Substitutions in a minibinder against a DUF3224 domain-containing protein

The target was a DUF3224 domain-containing protein from Sphaerotilaceae.

Target sequence: MSQAPHAGTAAPQRCSGAFKVSIQAPQMMPSPDGGPPQARRSLEKQYEGGLQGRSLGEMLAAGHPQQGEAAYVALESFQGTLQGRAGGFALAHLGLMHAGRQDLRIALVPGSGTGALQGITGELTLRIEGGVHHYELVYTLPAAVDATPH

Starting minibinder sequence: MKNDEENRKKFRKIFKKYFKKLLKKKKKKSGSVTKKEIELLYWEAFFEMMDSPDFEEFEKEIKKQ

This is the structural model for those sequences.
């Protein structure tokens, strides 16, 4: 089989923790006549656990939130440590809600890693439990970062 | 999905709690509320509810479907 992994591919790693979020009041955005309403807001998160640090971001949302029919997108920029490695990255969010049921995807923005996190890829998932936002980050770092020549 | 009407009904009940709280606060400060201000309060209530234990419970019920 000629499908062996390319040099520089690292095995996925996992970390978890919680965050607290501070959200600015939303502002209405313009929409065309007959279009669904839209809003925007800023957000700030303080991550704890496997991620330690702060993020700042912006969210856009559209739909009929009073009916449980909406979408939201967000970008956030993180700076801190990932399991002791100092650096940053960006996350992109896509949330879709229908009949109150949420489907949310959060991905590391390709090429956004800085410092010791250059080359990071992955996805983050959220779970609310006991009123607390828990996350799990599944990520990879380039294998060449960990390789040492002999 | 077959549970959509039930889920919407539960969602609206929870949403109404957060919306009424914010509406009361807004009327106390301003005396009246415009149509555009109502749309903004919908978004404020939505985001506050999404971070609440009420929404956590709602999501748990949906995952059992």
């Amino acid at each position: 089989m000629s499908q062996a992994p390319h040099a520089g591919t690292a095995a996925p790693q996992r970390c978890s923790g919680a965050f607290k979020v501070s959200i600015q009041a939303p502002q209405m955005m313009p929409s065309p006549d007959g279009g669904p309403p839209q809003a925007r807001r800023s957000l700030e998160k303080q991550y704890e656990g496997g991620l330690q640090g702060r993020s700042l971001g912006e969210m856009l949302a559209a739909g009929h939130p009073q009916q449980g029919e909406a979408a939201y997108v967000a970008l956030e920029s993180f700076q801190g440590t990932l399991q002791g490695r100092a650096g940053g990255f960006a996350l992109a969010h896509l949330g879709l809600m229908h009949a109150g049921r949420q489907d949310l995807r959060i991905a590391l923005v390709p090429g956004s890693g800085t410092g010791a996190l250059q080359g990071i890829t992955g996805e983050l998932t959220l779970r609310i439990e006991g009123g607390v936002h828990h996350y799990e980050l599944v990520y990879t770092l380039p294998a060449a970062v960990d390789a040492t020549p002999h | 999905m077959k549970n959509d009407e039930e889920n919407r009904k539960k969602f609206r009940k929870i949403f109404k709690k957060y919306f009424k709280k914010l509406l009361k606060k807004k009327k106390k400060k301003s005396g009246s509320v415009t149509k555009k201000e109502i749309e903004l309060l919908y978004w404020e209530a939505f985001f506050e509810m999404m971070d609440s234990p009420d929404f956590e419970e709602f999501e748990k019920e949906i995952k059992k479907q």

However reasonable they seem, the structures and binding effects described here were computed, and none was measured.

1. The first design carried K29E, at a position in the binder's helix 1 that had no lasting contact with the target. The substitution was predicted to be neutral, so the starting sequence remained the parent, the best design so far. The glutamate found no steady partner either, which probably explains why reversing the charge mattered so little.

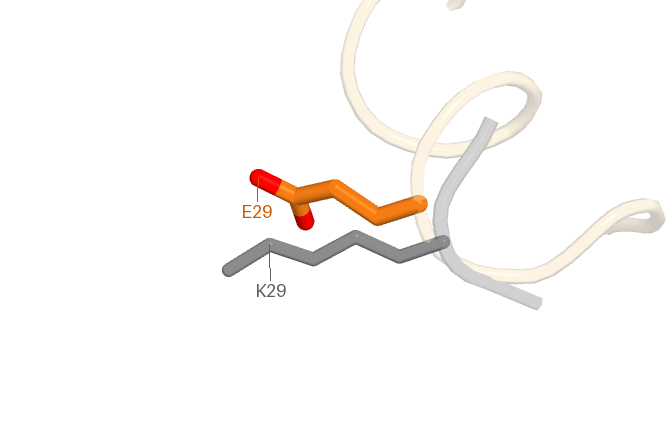
Binder substitution K29E, with the old side chain in gray and the new one in orange; target residues, otherwise blue, are too distant to be drawn. Dashes in these pictures mark polar contacts in a single prediction; the description keeps to bonds found in a majority of the models.

2. This design combined R8Y in helix 1 with I62W in helix 3. Binder R8 had formed a salt bridge with target E69 and touched A99, while binder I62 lay against target R101. The pair came out level with the parent in the prediction and was not kept. The tyrosine hydrogen-bonded to E69 and still touched A99, and the tryptophan stayed on R101, so each may have replaced a contact with a comparable one.

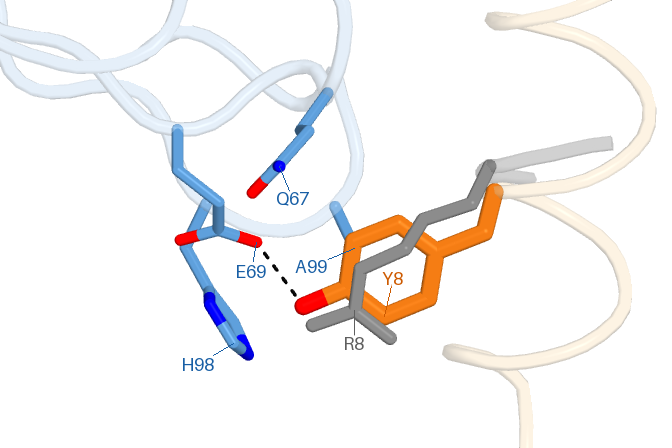
Binder substitution R8Y beside target Q67, E69, H98 and A99.

3. W43V replaced a helix 2 tryptophan that contacted target M28, A39, A61, A62, G63, P65 and A70. The design came out behind in the prediction and was dropped. Valine reached only target P26, and binder M50, F55 and E56 also lost contacts. A surface lined with alanine, glycine and proline probably needs a broad side chain to cover it.

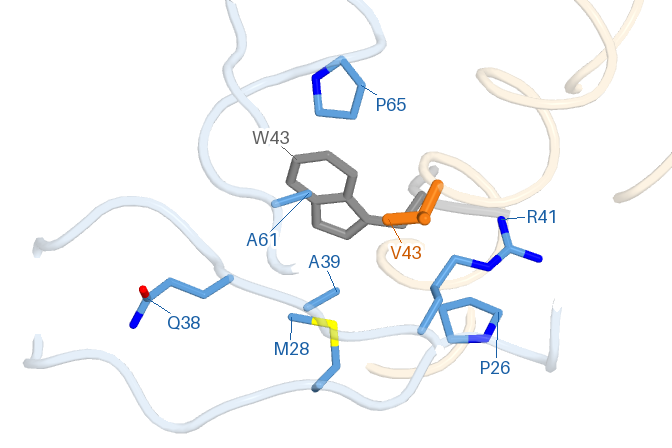
Binder substitution W43V among target residues including P26, M28, A39, A61 and P65.

4. Also in helix 2, F47D changed a phenylalanine that rested against target P26, R41 and M59. The substitution was predicted to be beneficial, and this design became the parent. Aspartate gave up the ring's packing and formed a salt bridge with R41, while binder W43 picked up the contact with P26. A polar partner for the arginine apparently outweighed the losses, which included a hydrogen bond from binder E59 to target Q102.

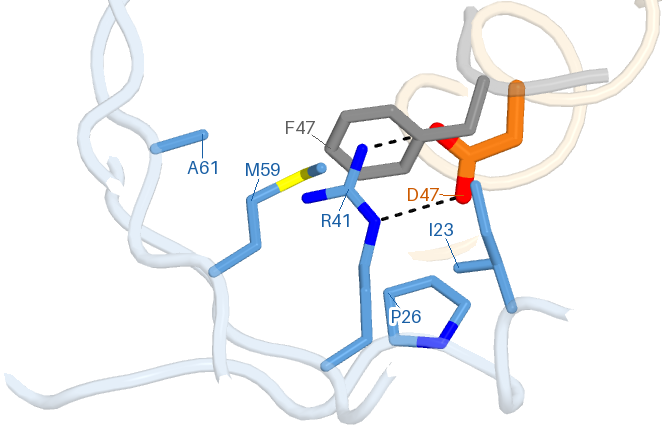
Binder substitution F47D with target I23, P26, R41, M59 and A61.

5. The next design paired F15T in helix 1 with E39P in helix 2. Binder F15 had touched target Q66, and binder E39 had touched target M28 and P37. In the prediction it fell behind the parent, which was retained. Threonine still met Q66, whereas proline kept M28 but lost P37. Proline lacks a backbone amide hydrogen and threonine is a poor helix former, so either could have unsettled its helix.

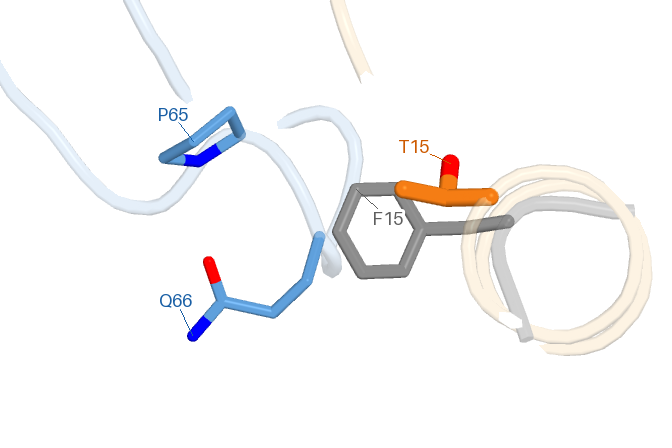
Binder substitution F15T next to target P65 and Q66.

6. I62K put a lysine in place of the helix 3 isoleucine that lay against target R101. It was predicted to be deleterious and was discarded. The lysine kept that contact and added a hydrogen bond to the backbone of target G100, but it brought a positive charge close to the arginine. Repulsion is the likely cause, consistent with the tolerance of an uncharged tryptophan here in design 2.

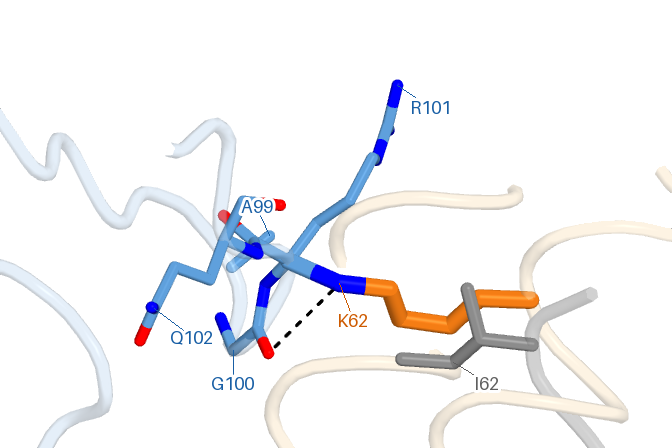
Binder substitution I62K near target A99, G100, R101 and Q102.

7. Y42R exchanged a helix 2 tyrosine whose only partner was target Q66. The predicted effect was neutral, and the parent stood. Arginine lay against Q66 as well, suggesting that this contact did not require an aromatic ring.

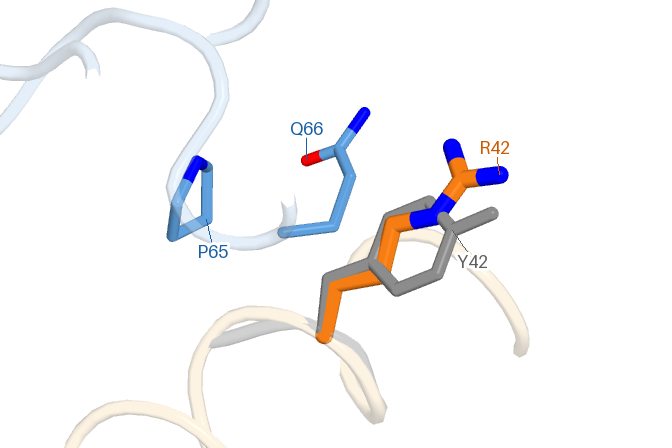
Binder substitution Y42R alongside target P65 and Q66.

8. Two phenylalanines changed together through F11Y in helix 1 and F46W in helix 2. Binder F11 had contacted target Q67, G68, M97 and G100, and binder F46 had contacted target P65 and M97. This design came out ahead in the prediction and became the parent, with F47D still in place. Both new rings preserved the old contacts. The tyrosine also touched P65 and hydrogen-bonded to its backbone, while the larger tryptophan extended to target A70 and Y72. The added hydrogen bond, the fuller packing or both could explain the gain, since neither substitution was tried alone.

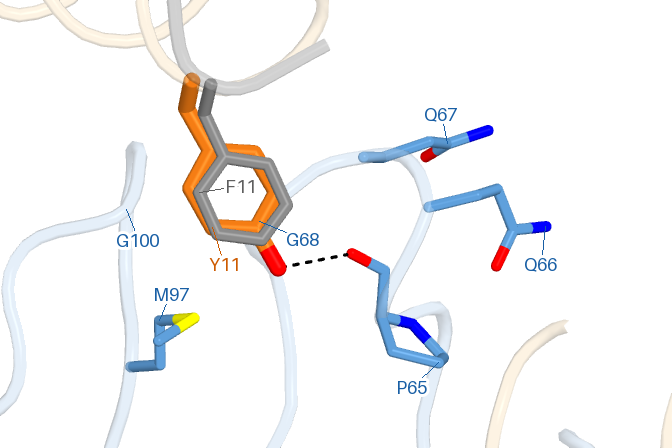
Binder substitution F11Y with target P65, Q66, Q67, G68, M97 and G100.

9. Y42T placed a threonine at the helix 2 position where tyrosine met target Q66. The prediction put it level with the parent, and it was not adopted. Threonine touched both P65 and Q66 of the target, while binder W43 traded target A70 for Q38. A much smaller side chain seemed sufficient at position 42.

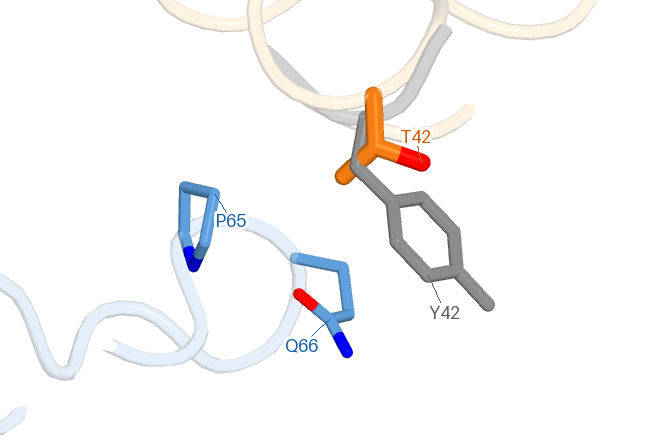
Binder substitution Y42T beside target P65 and Q66.

10. F15L and W46L introduced leucines into helices 1 and 2. In the parent, F15 touched target P65 and Q66, and W46 spanned target P65, A70, Y72 and M97. The combination was predicted to be deleterious and was set aside. Binder L15 retained only Q66 and binder L46 only P65, and the binder's M50 and F55 also lost touch with M97. Thinner hydrophobic packing around that methionine is a plausible cause, although the share due to each substitution is unknown.

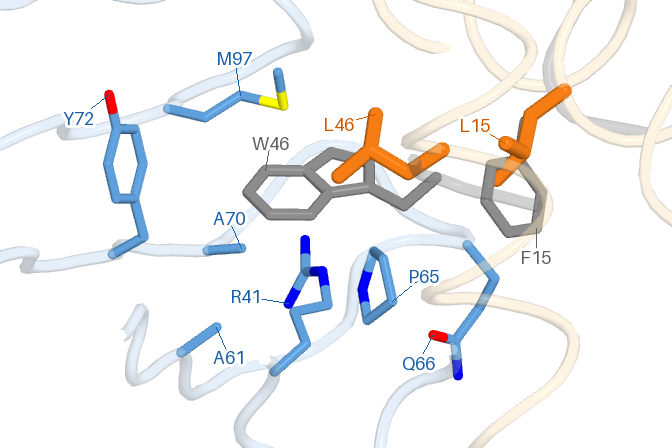
Binder substitutions W46L and F15L with target residues including P65, Q66, A70, Y72 and M97.

11. D51A in helix 2 and E56Y in helix 3 replaced two acidic residues. Binder D51 had hydrogen-bonded to target H133, while binder E56 had lain against target I128 and E129 and bonded to the backbone of G130. Together they were predicted to be neutral, leaving the parent unchanged. Both hydrogen bonds disappeared. Alanine only grazed I128 and H133, and tyrosine covered target R127, I128 and E129. Either those bonds contributed little or the tyrosine's packing made up for them.

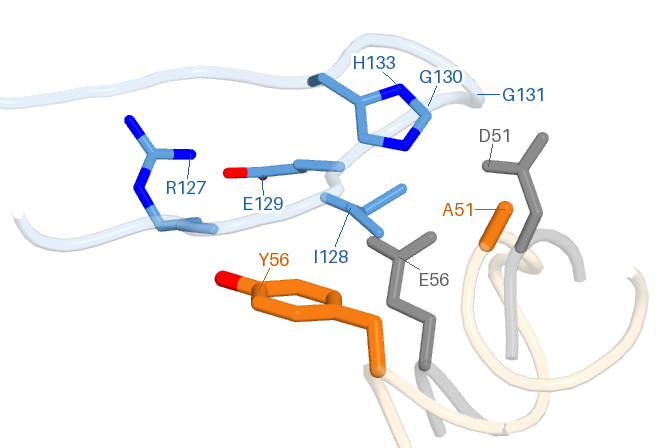
Binder substitutions E56Y and D51A near target R127 through G131 and H133.

12. Y42F removed the hydroxyl from the helix 2 tyrosine next to target Q66. The design came out neither ahead nor behind in the prediction, so tyrosine stayed. Phenylalanine made the same contact, implying that the hydroxyl added little.

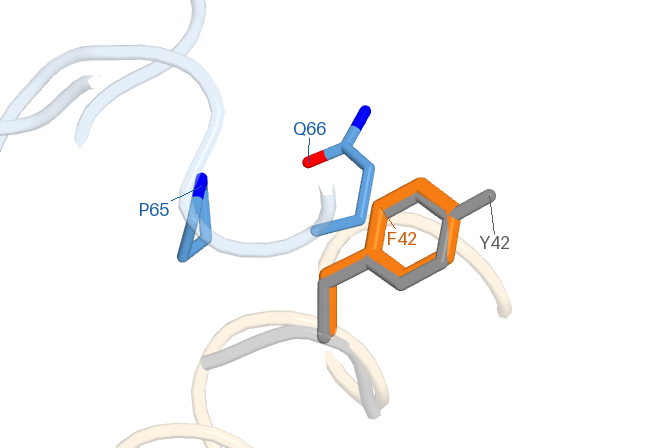
Binder substitution Y42F with target P65 and Q66.

13. D47S altered the helix 2 aspartate that formed the salt bridge with target R41. This substitution was predicted to be neutral, and aspartate was retained. Serine hydrogen-bonded to R41, as did the backbone of binder W43. Read with design 4, this suggests that the position favored a small polar partner for the arginine, with no strict need for a negative charge.

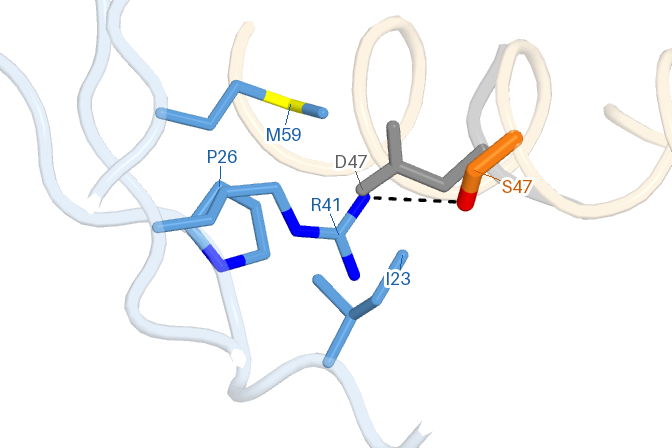
Binder substitution D47S among target I23, P26, R41 and M59.

14. R8N shortened the helix 1 residue that paired with target E69 and touched A99. Predicted binding was about the same, and the parent was kept. Asparagine lost the salt bridge but remained against A99 and hydrogen-bonded to the backbone of target Q67. As in design 2, another polar contact appeared able to stand in for the charge pair.

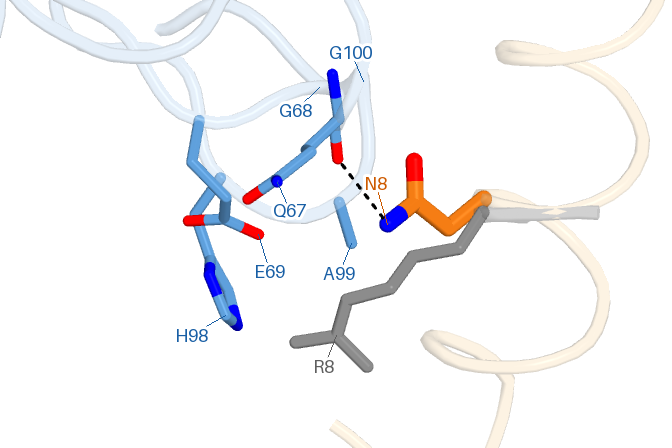
Binder substitution R8N near target residues including Q67, E69 and A99.

15. Y42R was next combined with E44Q, both in helix 2, where the tyrosine had touched target Q66 and the glutamate target P26. The design tied with the parent in the prediction and was not carried forward. Each new residue kept its predecessor's partner. Glutamine is close to glutamate in shape, so the P26 contact probably did not depend on charge.

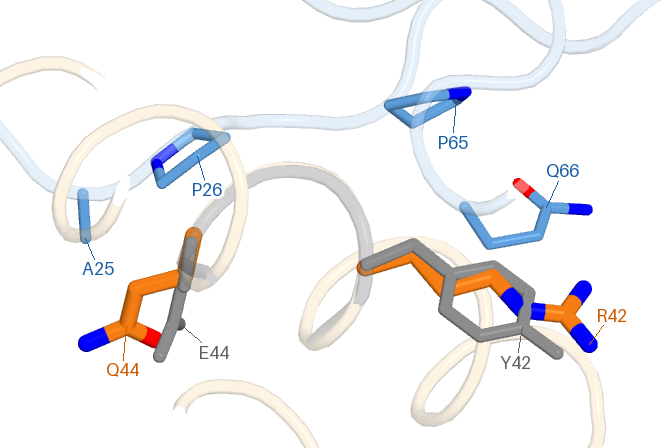
Binder substitutions Y42R and E44Q with target A25, P26, P65 and Q66.

16. This design carried Y11L in helix 1 and W46Y in helix 2. Binder Y11 had bonded to the backbone of target P65 and contacted P65, Q67, G68, M97 and G100, while binder W46 had covered target P65, A70, Y72 and M97. It came out far behind in the prediction and was dropped. Leucine merely brushed G68, M97 and G100, the new tyrosine reached only P65, and binder D4 lost its hydrogen bond to target H98. The size of the loss may reflect two residues withdrawing from the same patch at once, though their effects could not be separated.

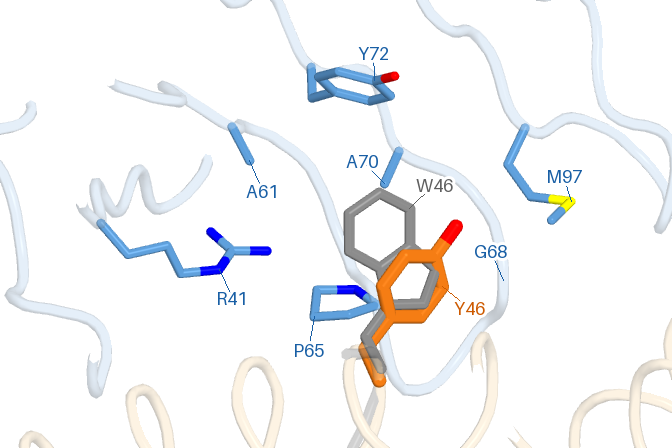
Binder substitution W46Y among target residues including P65, A70, Y72 and M97.

17. M50A in helix 2 was paired with E56F in helix 3. The methionine had touched target M97, and the glutamate had contacted target I128 and E129 and bonded to the G130 backbone. The prediction was neutral, and neither substitution was kept. Alanine left M97 and only skimmed I128, while phenylalanine held I128 and E129 without the hydrogen bond. Binder M50 therefore seemed dispensable, unless the new ring compensated for it.

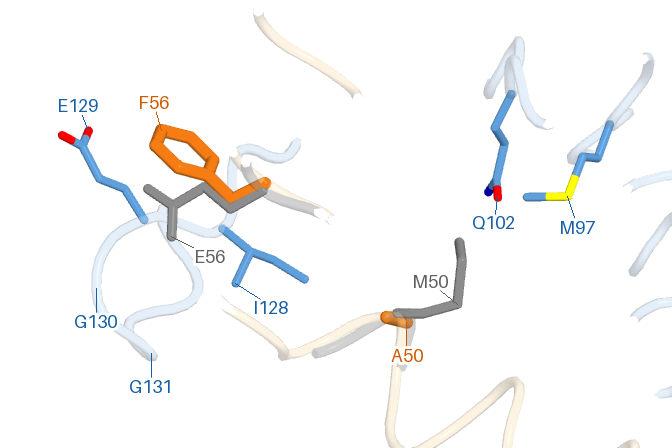
Binder substitutions E56F and M50A near target residues including M97, I128, E129 and G130.

18. Y11Q in helix 1 came with E39S in helix 2. The tyrosine had bonded to the target's P65 backbone and lain across P65, Q67, G68, M97 and G100, and the glutamate had touched target M28 and P37. The pair was predicted to be strongly deleterious, so the parent remained. Glutamine made only a hydrogen bond to the G100 backbone, and serine kept only M28. Binder W46 gained target G68 but lost Y72, and binder D4 again lost its bond to target H98. Given design 16, removal of the ring at position 11 is the likelier cause, but E39S may have contributed.

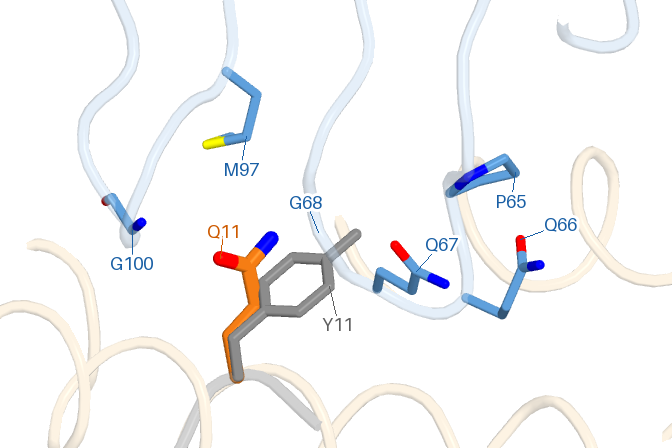
Binder substitution Y11Q with target P65, Q66, Q67, G68, M97 and G100.

The best design overall was design 8, which carried F11Y, F46W and F47D. It came out ahead of the starting design in the prediction, and its interface was modelled with confidence.

Final sequence: MKNDEENRKKYRKIFKKYFKKLLKKKKKKSGSVTKKEIELLYWEAWDEMMDSPDFEEFEKEIKKQ

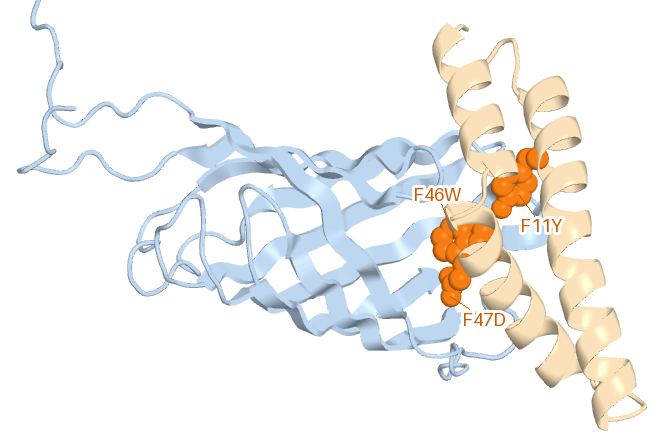
The whole final complex, with the target in pale blue, the binder in pale orange and the side chains changed by F11Y, F46W and F47D as orange spheres.

Against this target, the predictions favored an interface built on aromatic residues at binder positions 11, 43 and 46, all gathered around target P65. Tryptophan at 43 covered the small residues around target A61 and A70. Tyrosine at 11 and tryptophan at 46, supported only as a pair, supplied a hydrogen bond to the target backbone and packing across target M97 and Y72. At binder position 47, the predictions preferred a small polar residue facing target R41, with aspartate and serine about equal.

Binder positions 8, 29 and 42 accepted every replacement tried, as did 44, 50, 51 and 56 within paired substitutions. The predictions argued against shrinking binder W43 to valine and against a lysine at 62 beside target R101. They also disfavored every design that lost the ring at 11 or put leucine or tyrosine at 46, with the largest losses where position 11 was no longer aromatic. Binder F15 and E39 changed only in pairs that fell behind, so keeping them is the cautious reading, although their individual importance remained unresolved.